Target, a bacterial molybdenum cofactor carrier: MLEKIVSGGQSGADRAALDIAVELGLATGGWVPRGRRAEDGRIPERYEGLRETGSGAYATRTERNVRDSDATLVFGFGSPSGGSELTARLARRLGRPLLVLDLSQCTSEAAATRVRAWLAEKETRILNVAGPRASREPAIAEATARILREALRSPDS

Starting binder, an 84-residue minibinder: SEQDRIELRIELAIGGLEEELDILLDKLKQVKEAKERGEPPSNPAVEGKTVEELSDQISKTEKKLAKVNTIKRIFDAIVALLRQ

The site on the target combined helical residues, including Tyr58, Ala59, Glu63, Leu86, Arg89, Leu90 and Arg93, with loops carrying Arg37 to Gly41 and Arg133, Ser135 and Arg136. The binder lay against it with its first helix and a loop bearing Asn43 and Ala45. All structures and binding outcomes described here were computed, not measured in an assay.

## Design 1

Binder Leu12, in the first helix, was mutated to Met. The leucine had packed against target Ala59, Glu63 and Leu90. After this mutation, the binder was predicted to bind more tightly, and it became the best design so far.

Met12 kept Ala59 and Glu63 but left Leu90. Nearby, binder Glu7 gained a salt bridge to target Arg93, while binder Glu11 lost contact with Leu86. The flexible, unbranched methionine may have fitted better, although the contacts gave no clear explanation.

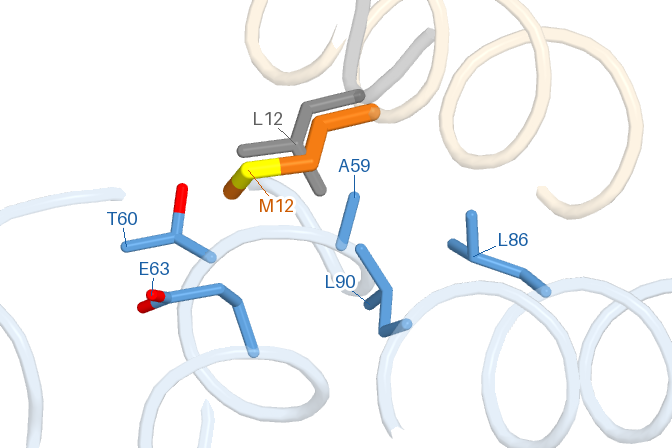
Leu12 to Met near target Ala59, Glu63 and Leu90, with the old side chain gray, the new one orange and target residues blue. Throughout, dashed lines are the polar contacts of just the one model drawn; the text follows the consensus of the predictions, so the two can differ.

## Design 2

Binder Gly15 was mutated to Phe and Ile23 to Tyr. Gly15 had only grazed target Leu86, whereas Ile23 had packed against Glu39, Tyr58 and Arg133. Following these mutations, predicted binding was greatly reduced, and both were discarded.

Phe15 rested on Leu86, and Tyr23 traded Arg133 for Arg37 and Ala38. Binder Asp26 lost its bonds to target Arg133 and Ser135. Either ring may have been too bulky for the helix to sit as before.

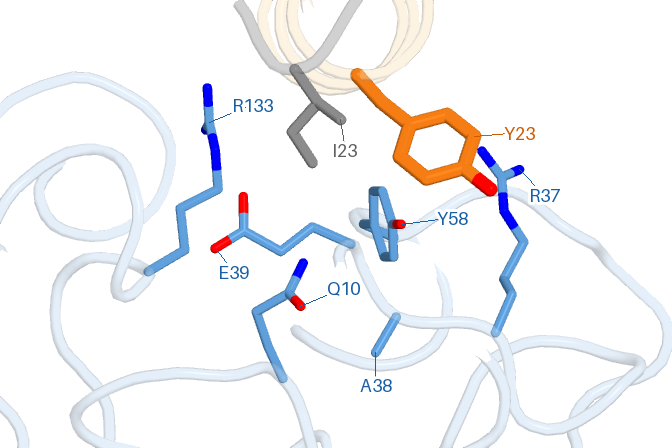
Ile23 to Tyr, with target Arg37, Ala38, Glu39, Tyr58 and Arg133.

## Design 3

Binder Glu11 was mutated to Met and Leu25 to Lys. Glu11 had lain against target Arg89 and formed a salt bridge with Arg93; Leu25 had no lasting contact. Compared with the best design so far, this binder showed a gain in predicted affinity, and both mutations were carried forward.

Met11 packed against Arg89 and Leu90, and binder Asp4 gained a backbone hydrogen bond with Arg93. Covering a leucine and the aliphatic stem of an arginine plausibly outweighed the lost salt bridge. Lys25 stayed clear of the target, but an indirect contribution could not be excluded.

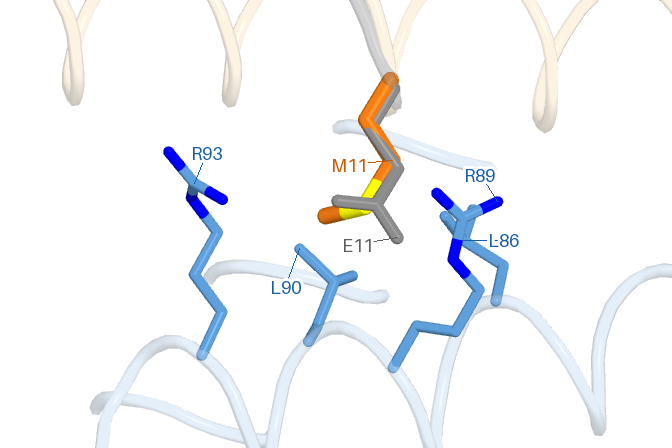
Glu11 to Met, with target Leu86, Arg89, Leu90 and Arg93.

## Design 4

Binder Gly16 was mutated to Leu and Glu20 to Trp. Gly16 had lightly brushed target Ala59 and Leu86, and Glu20 had formed a salt bridge with Arg37. Incorporating the pair sharply reduced predicted affinity, and neither was kept.

The complex could not be modelled with confidence, so the new contacts were unknown. A glycine facing the target may have marked a place with no room for a side chain, but replacing the acid at position 20 could also have been responsible.

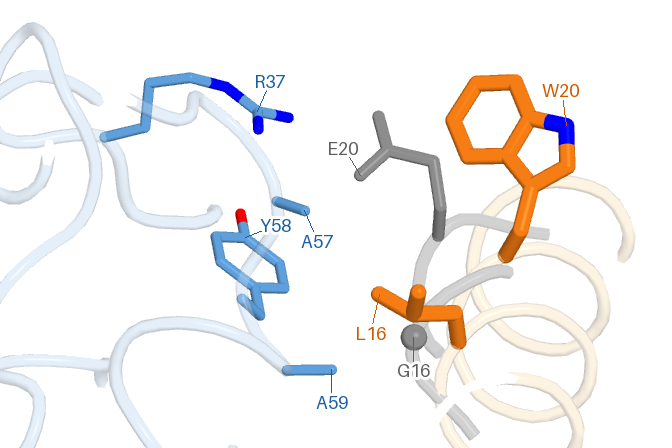
Gly16 to Leu and Glu20 to Trp, with target Arg37, Tyr58 and Ala59.

## Design 5

Binder Glu7 was mutated to Gln and Ala45 to Val. Glu7 had paired with target Arg93, and Ala45, in the loop, had packed against Asp40. The variant showed much poorer predicted binding and was set aside.

Gln7 held Arg93 by a hydrogen bond without the charge attraction. Val45 touched both Glu39 and Asp40, while binder Asn43 lost its hydrogen bond to the Glu39 backbone. A weakened charge pair, a crowded loop, or both could have accounted for the loss.

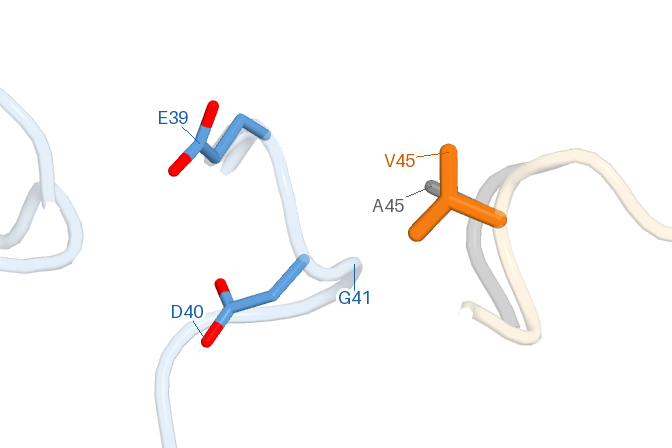
Ala45 to Val, with target Glu39, Asp40 and Gly41.

## Design 6

Binder Glu20 was mutated to His and Asp26 to Ser. Glu20 had paired with target Arg37. Asp26 had formed salt bridges with Arg133 and Arg136 and a hydrogen bond with Ser135, but lay close to the like-charged Glu39. The pair was predicted to be affinity-reducing and was dropped.

His20 found no stable partner, and Ser26 scarcely reached Arg133 and Ser135. Binder Glu19 and Asp22 formed salt bridges with Arg133, perhaps compensating for Asp26. Nothing replaced the link to Arg37, making it a plausible source of the loss.

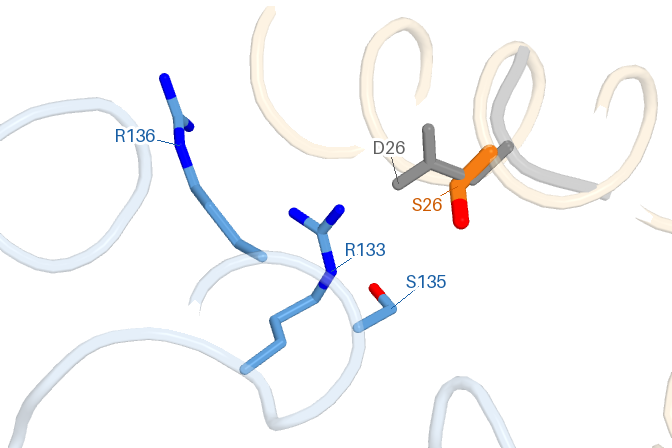
Asp26 to Ser, with target Arg133, Ser135 and Arg136.

## Design 7

Binder Ile23 was mutated to Met and Asn43 to Ala. Ile23 had sat against target Glu39, Tyr58 and Arg133, and Asn43 had hydrogen-bonded to the Glu39 backbone. After these mutations, the binder was predicted to bind far more loosely, so neither was retained.

Met23 kept only Tyr58 and Arg133, Ala43 made no persistent contact, and binder Ala45 came away from Asp40. Both mutations removed a hold on Glu39, suggesting that this target loop was an important anchor.

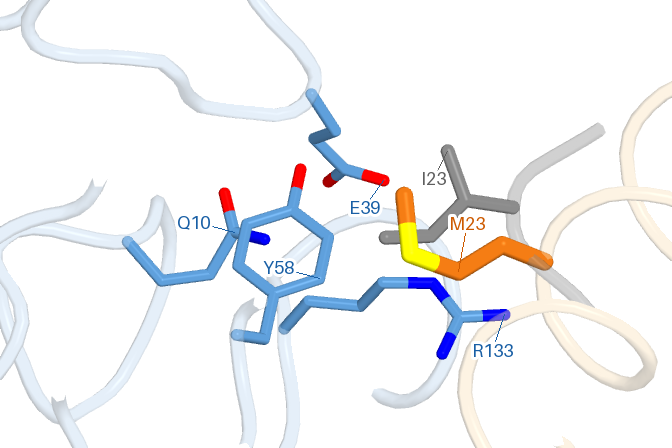
Ile23 to Met, with target Glu39, Tyr58 and Arg133.

## Design 8

Binder Asp22 was mutated to Trp and Ile23 to Tyr. Asp22 had made a backbone hydrogen bond with target Arg133, and Ile23 had touched Glu39, Tyr58 and Arg133. Following these mutations, modelled binding was greatly weakened, and the design was abandoned.

Trp22 lay against Arg133 and Arg136, but Tyr23 retained only Glu39, and binder Asp26 lost its bonds to Arg133, Ser135 and Arg136. Tyr23 had now twice accompanied a large loss and a disturbed Asp26, which suggested poor fit, although it was never tested alone.

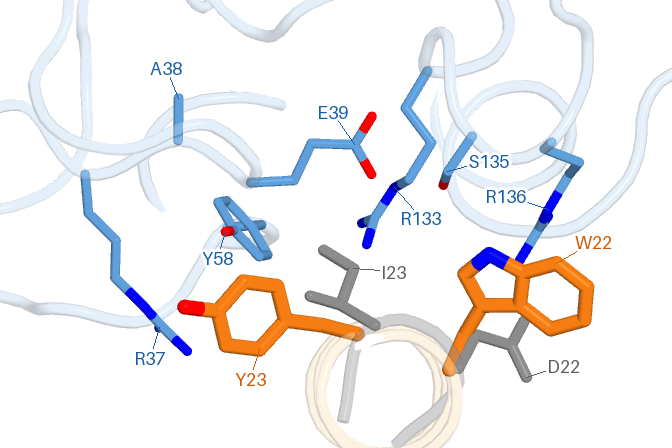
Asp22 to Trp and Ile23 to Tyr, with target Glu39, Tyr58, Arg133 and Arg136.

## Design 9

Binder Leu8 was mutated to Glu and Asn43 to Arg. Leu8 had packed against target Arg93, and Asn43 had bonded to the Glu39 backbone. Relative to the best design so far, this binder showed a large loss of predicted affinity and was not pursued.

Glu8 touched Leu90 and sat near target Glu63, where like charges would repel. Arg43 only skimmed Ser135, and binder Asp26 lost both salt bridges. The misplaced acid may have contributed, as may the missing backbone bond, also absent in Designs 5 and 7.

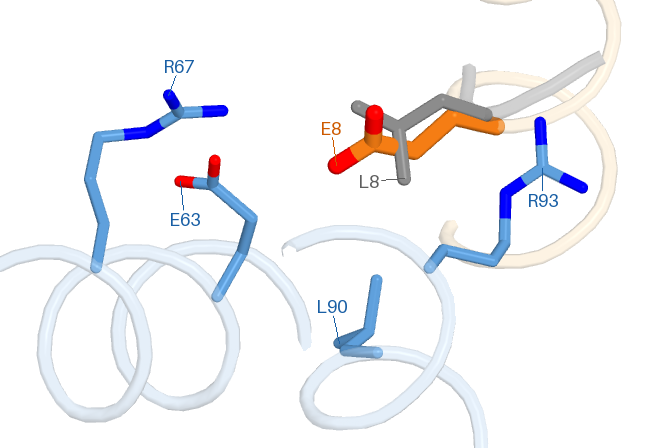
Leu8 to Glu, with target Glu63, Arg67, Leu90 and Arg93.

## Design 10

Binder Asp4 was mutated to Tyr and Met11 to His. Asp4 had made a backbone hydrogen bond with target Arg93, and Met11 had covered Arg89 and Leu90. Incorporating these mutations lowered predicted affinity, and both were rejected.

Tyr4 packed against Arg93 and hydrogen-bonded to its backbone. His11 packed against and hydrogen-bonded to Arg89 but no longer reached Leu90. Together with Design 3, this suggested that nonpolar contact suited position 11, though Tyr4 may have shared the cost.

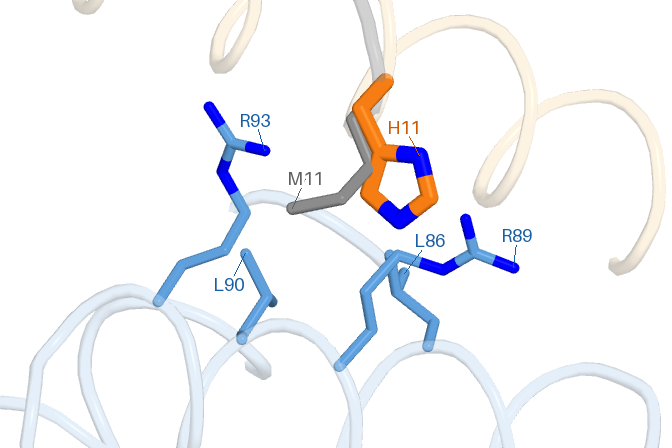
Met11 to His, with target Leu86, Arg89, Leu90 and Arg93.

## Design 11

Binder Glu19, which had packed against target Tyr58, was mutated to Trp. This variant showed poorer predicted binding and was not kept.

Trp19 touched Gly83 and Leu86 as well as Tyr58, but binder Ile23 lost contact with Glu39. The large ring may have displaced the helix, and it removed an acid within reach of Arg133. Broader contact at one position did not ensure a better interface.

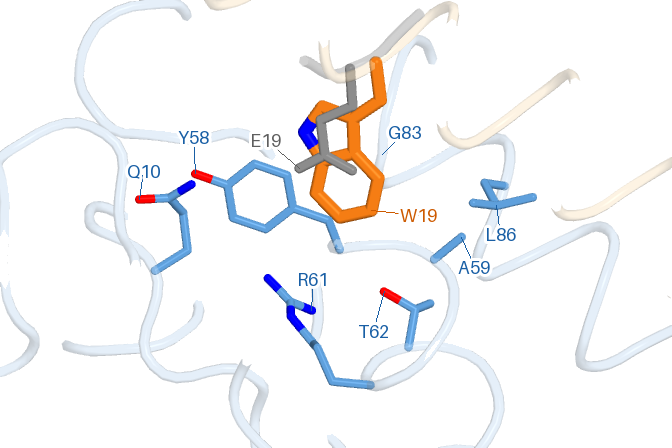
Glu19 to Trp, with target Tyr58, Gly83 and Leu86.

## Design 12

Binder Asp26 and Lys27 were each mutated to His. Asp26 had bonded to target Arg133, Ser135 and Arg136 while lying near Glu39, against which Lys27 had packed. The pair was predicted to be affinity-enhancing, giving a new best design so far.

His26 packed against Ser135, and His27 kept the Glu39 contact while adding a hydrogen bond to its backbone. Binder Glu19 and Asp22 formed salt bridges with Arg133, and Glu19 also bonded to the Gly83 backbone. Relief of the repulsion with Glu39 and a firmer hold on its loop could both have helped.

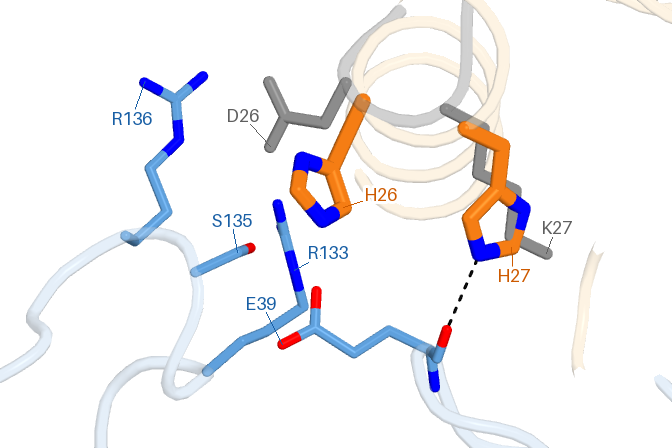
Asp26 to His and Lys27 to His, with target Glu39, Arg133, Ser135 and Arg136.

## Design 13

Binder Asp22, which had formed salt bridges with target Arg133 and Arg136, was mutated to Glu. After this mutation, the binder was predicted to bind about as before, so Asp22 stayed.

Glu22 made the same salt bridges. The flexible arginines probably accommodated the extra methylene group.

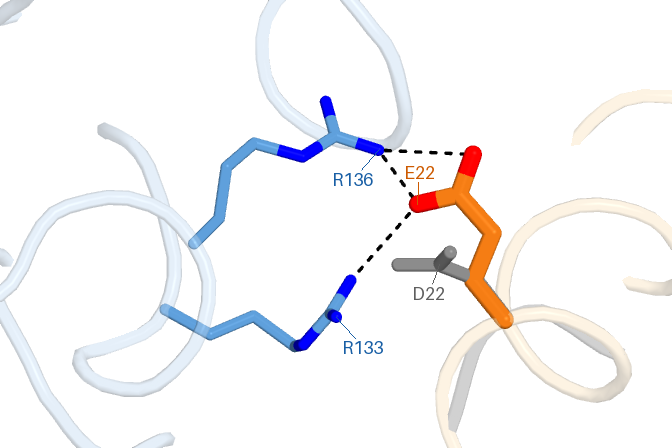
Asp22 to Glu, with target Arg133 and Arg136.

## Design 14

Binder His26, which had rested on target Ser135, was mutated to Lys. Following this mutation, predicted binding was essentially unaltered, and His26 was retained.

Lys26 also packed against Ser135. The imidazole ring therefore seemed inessential, and even a positive charge was tolerated, perhaps because target Glu39 offset the nearby arginines.

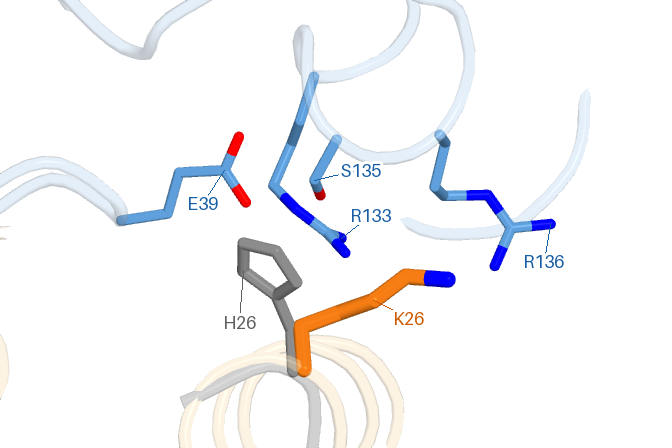
His26 to Lys, with target Glu39, Arg133, Ser135 and Arg136.

## Design 15

Binder Asp4 was mutated to Thr and Asp22 to Lys. Asp4 had held target Arg93 by a salt bridge and a backbone hydrogen bond, and Asp22 had paired with Arg133 and Arg136. Compared with the best design so far, this binder showed little change in predicted affinity, and neither mutation was adopted.

Thr4 made only glancing contact with Arg93, as did Lys22 with Gly82 and Arg133. The lost salt bridges may have been worth little because water competed for them, or because other binder acids served Arg93 and Arg133.

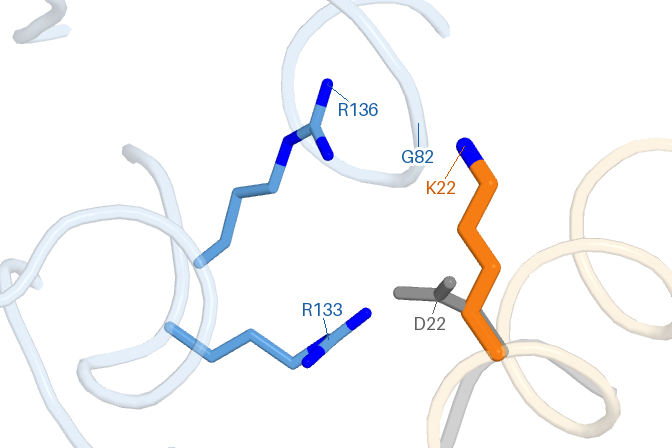
Asp22 to Lys, with target Gly82, Arg133 and Arg136.

## The final design

Design 12 was the best overall, combining Glu11 to Met, Leu12 to Met, Leu25 to Lys, Asp26 to His and Lys27 to His. Its interface was modelled with confidence, and its predicted binding was far better than that of the starting binder.

Final binder: SEQDRIELRIMMAIGGLEEELDILKHHLKQVKEAKERGEPPSNPAVEGKTVEELSDQISKTEKKLAKVNTIKRIFDAIVALLRQ

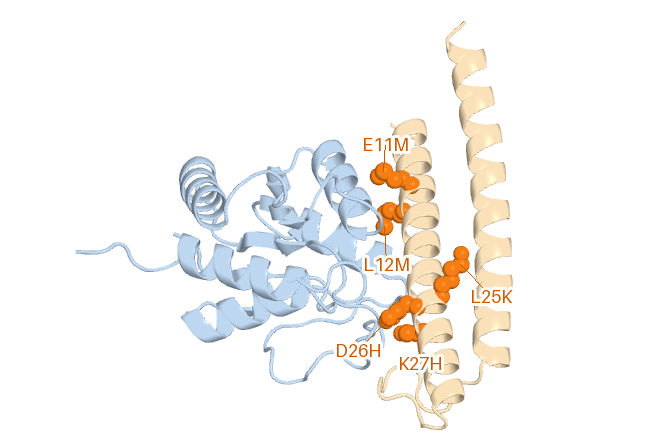
The final complex, with the target pale blue, the binder pale orange and side chains that differ from the start as orange spheres.

## What the target wanted

Most mutations were made in pairs, so individual preferences remained inferences. Against the target's helices, the predictions favored nonpolar binder side chains: Leu8 on Arg93, Met11 on Arg89 and Leu90, and Met12 on Ala59 and Glu63. They also favored a firm hold on the target's Glu39 loop, through packing by binder Ile23 and Ala45 and hydrogen bonds from His27 and Asn43 to its backbone.

Acids appeared useful at binder positions 7, 19 and 20, facing target Arg93, Arg133 and Arg37, but dispensable at 4 and 22. At position 26, His and Lys served about equally. The predictions argued against an acid at position 8, near target Glu63, against losing the backbone bond from Asn43, and against added bulk at binder positions 15, 16, 19, 23 and 45, with the most direct evidence at 19.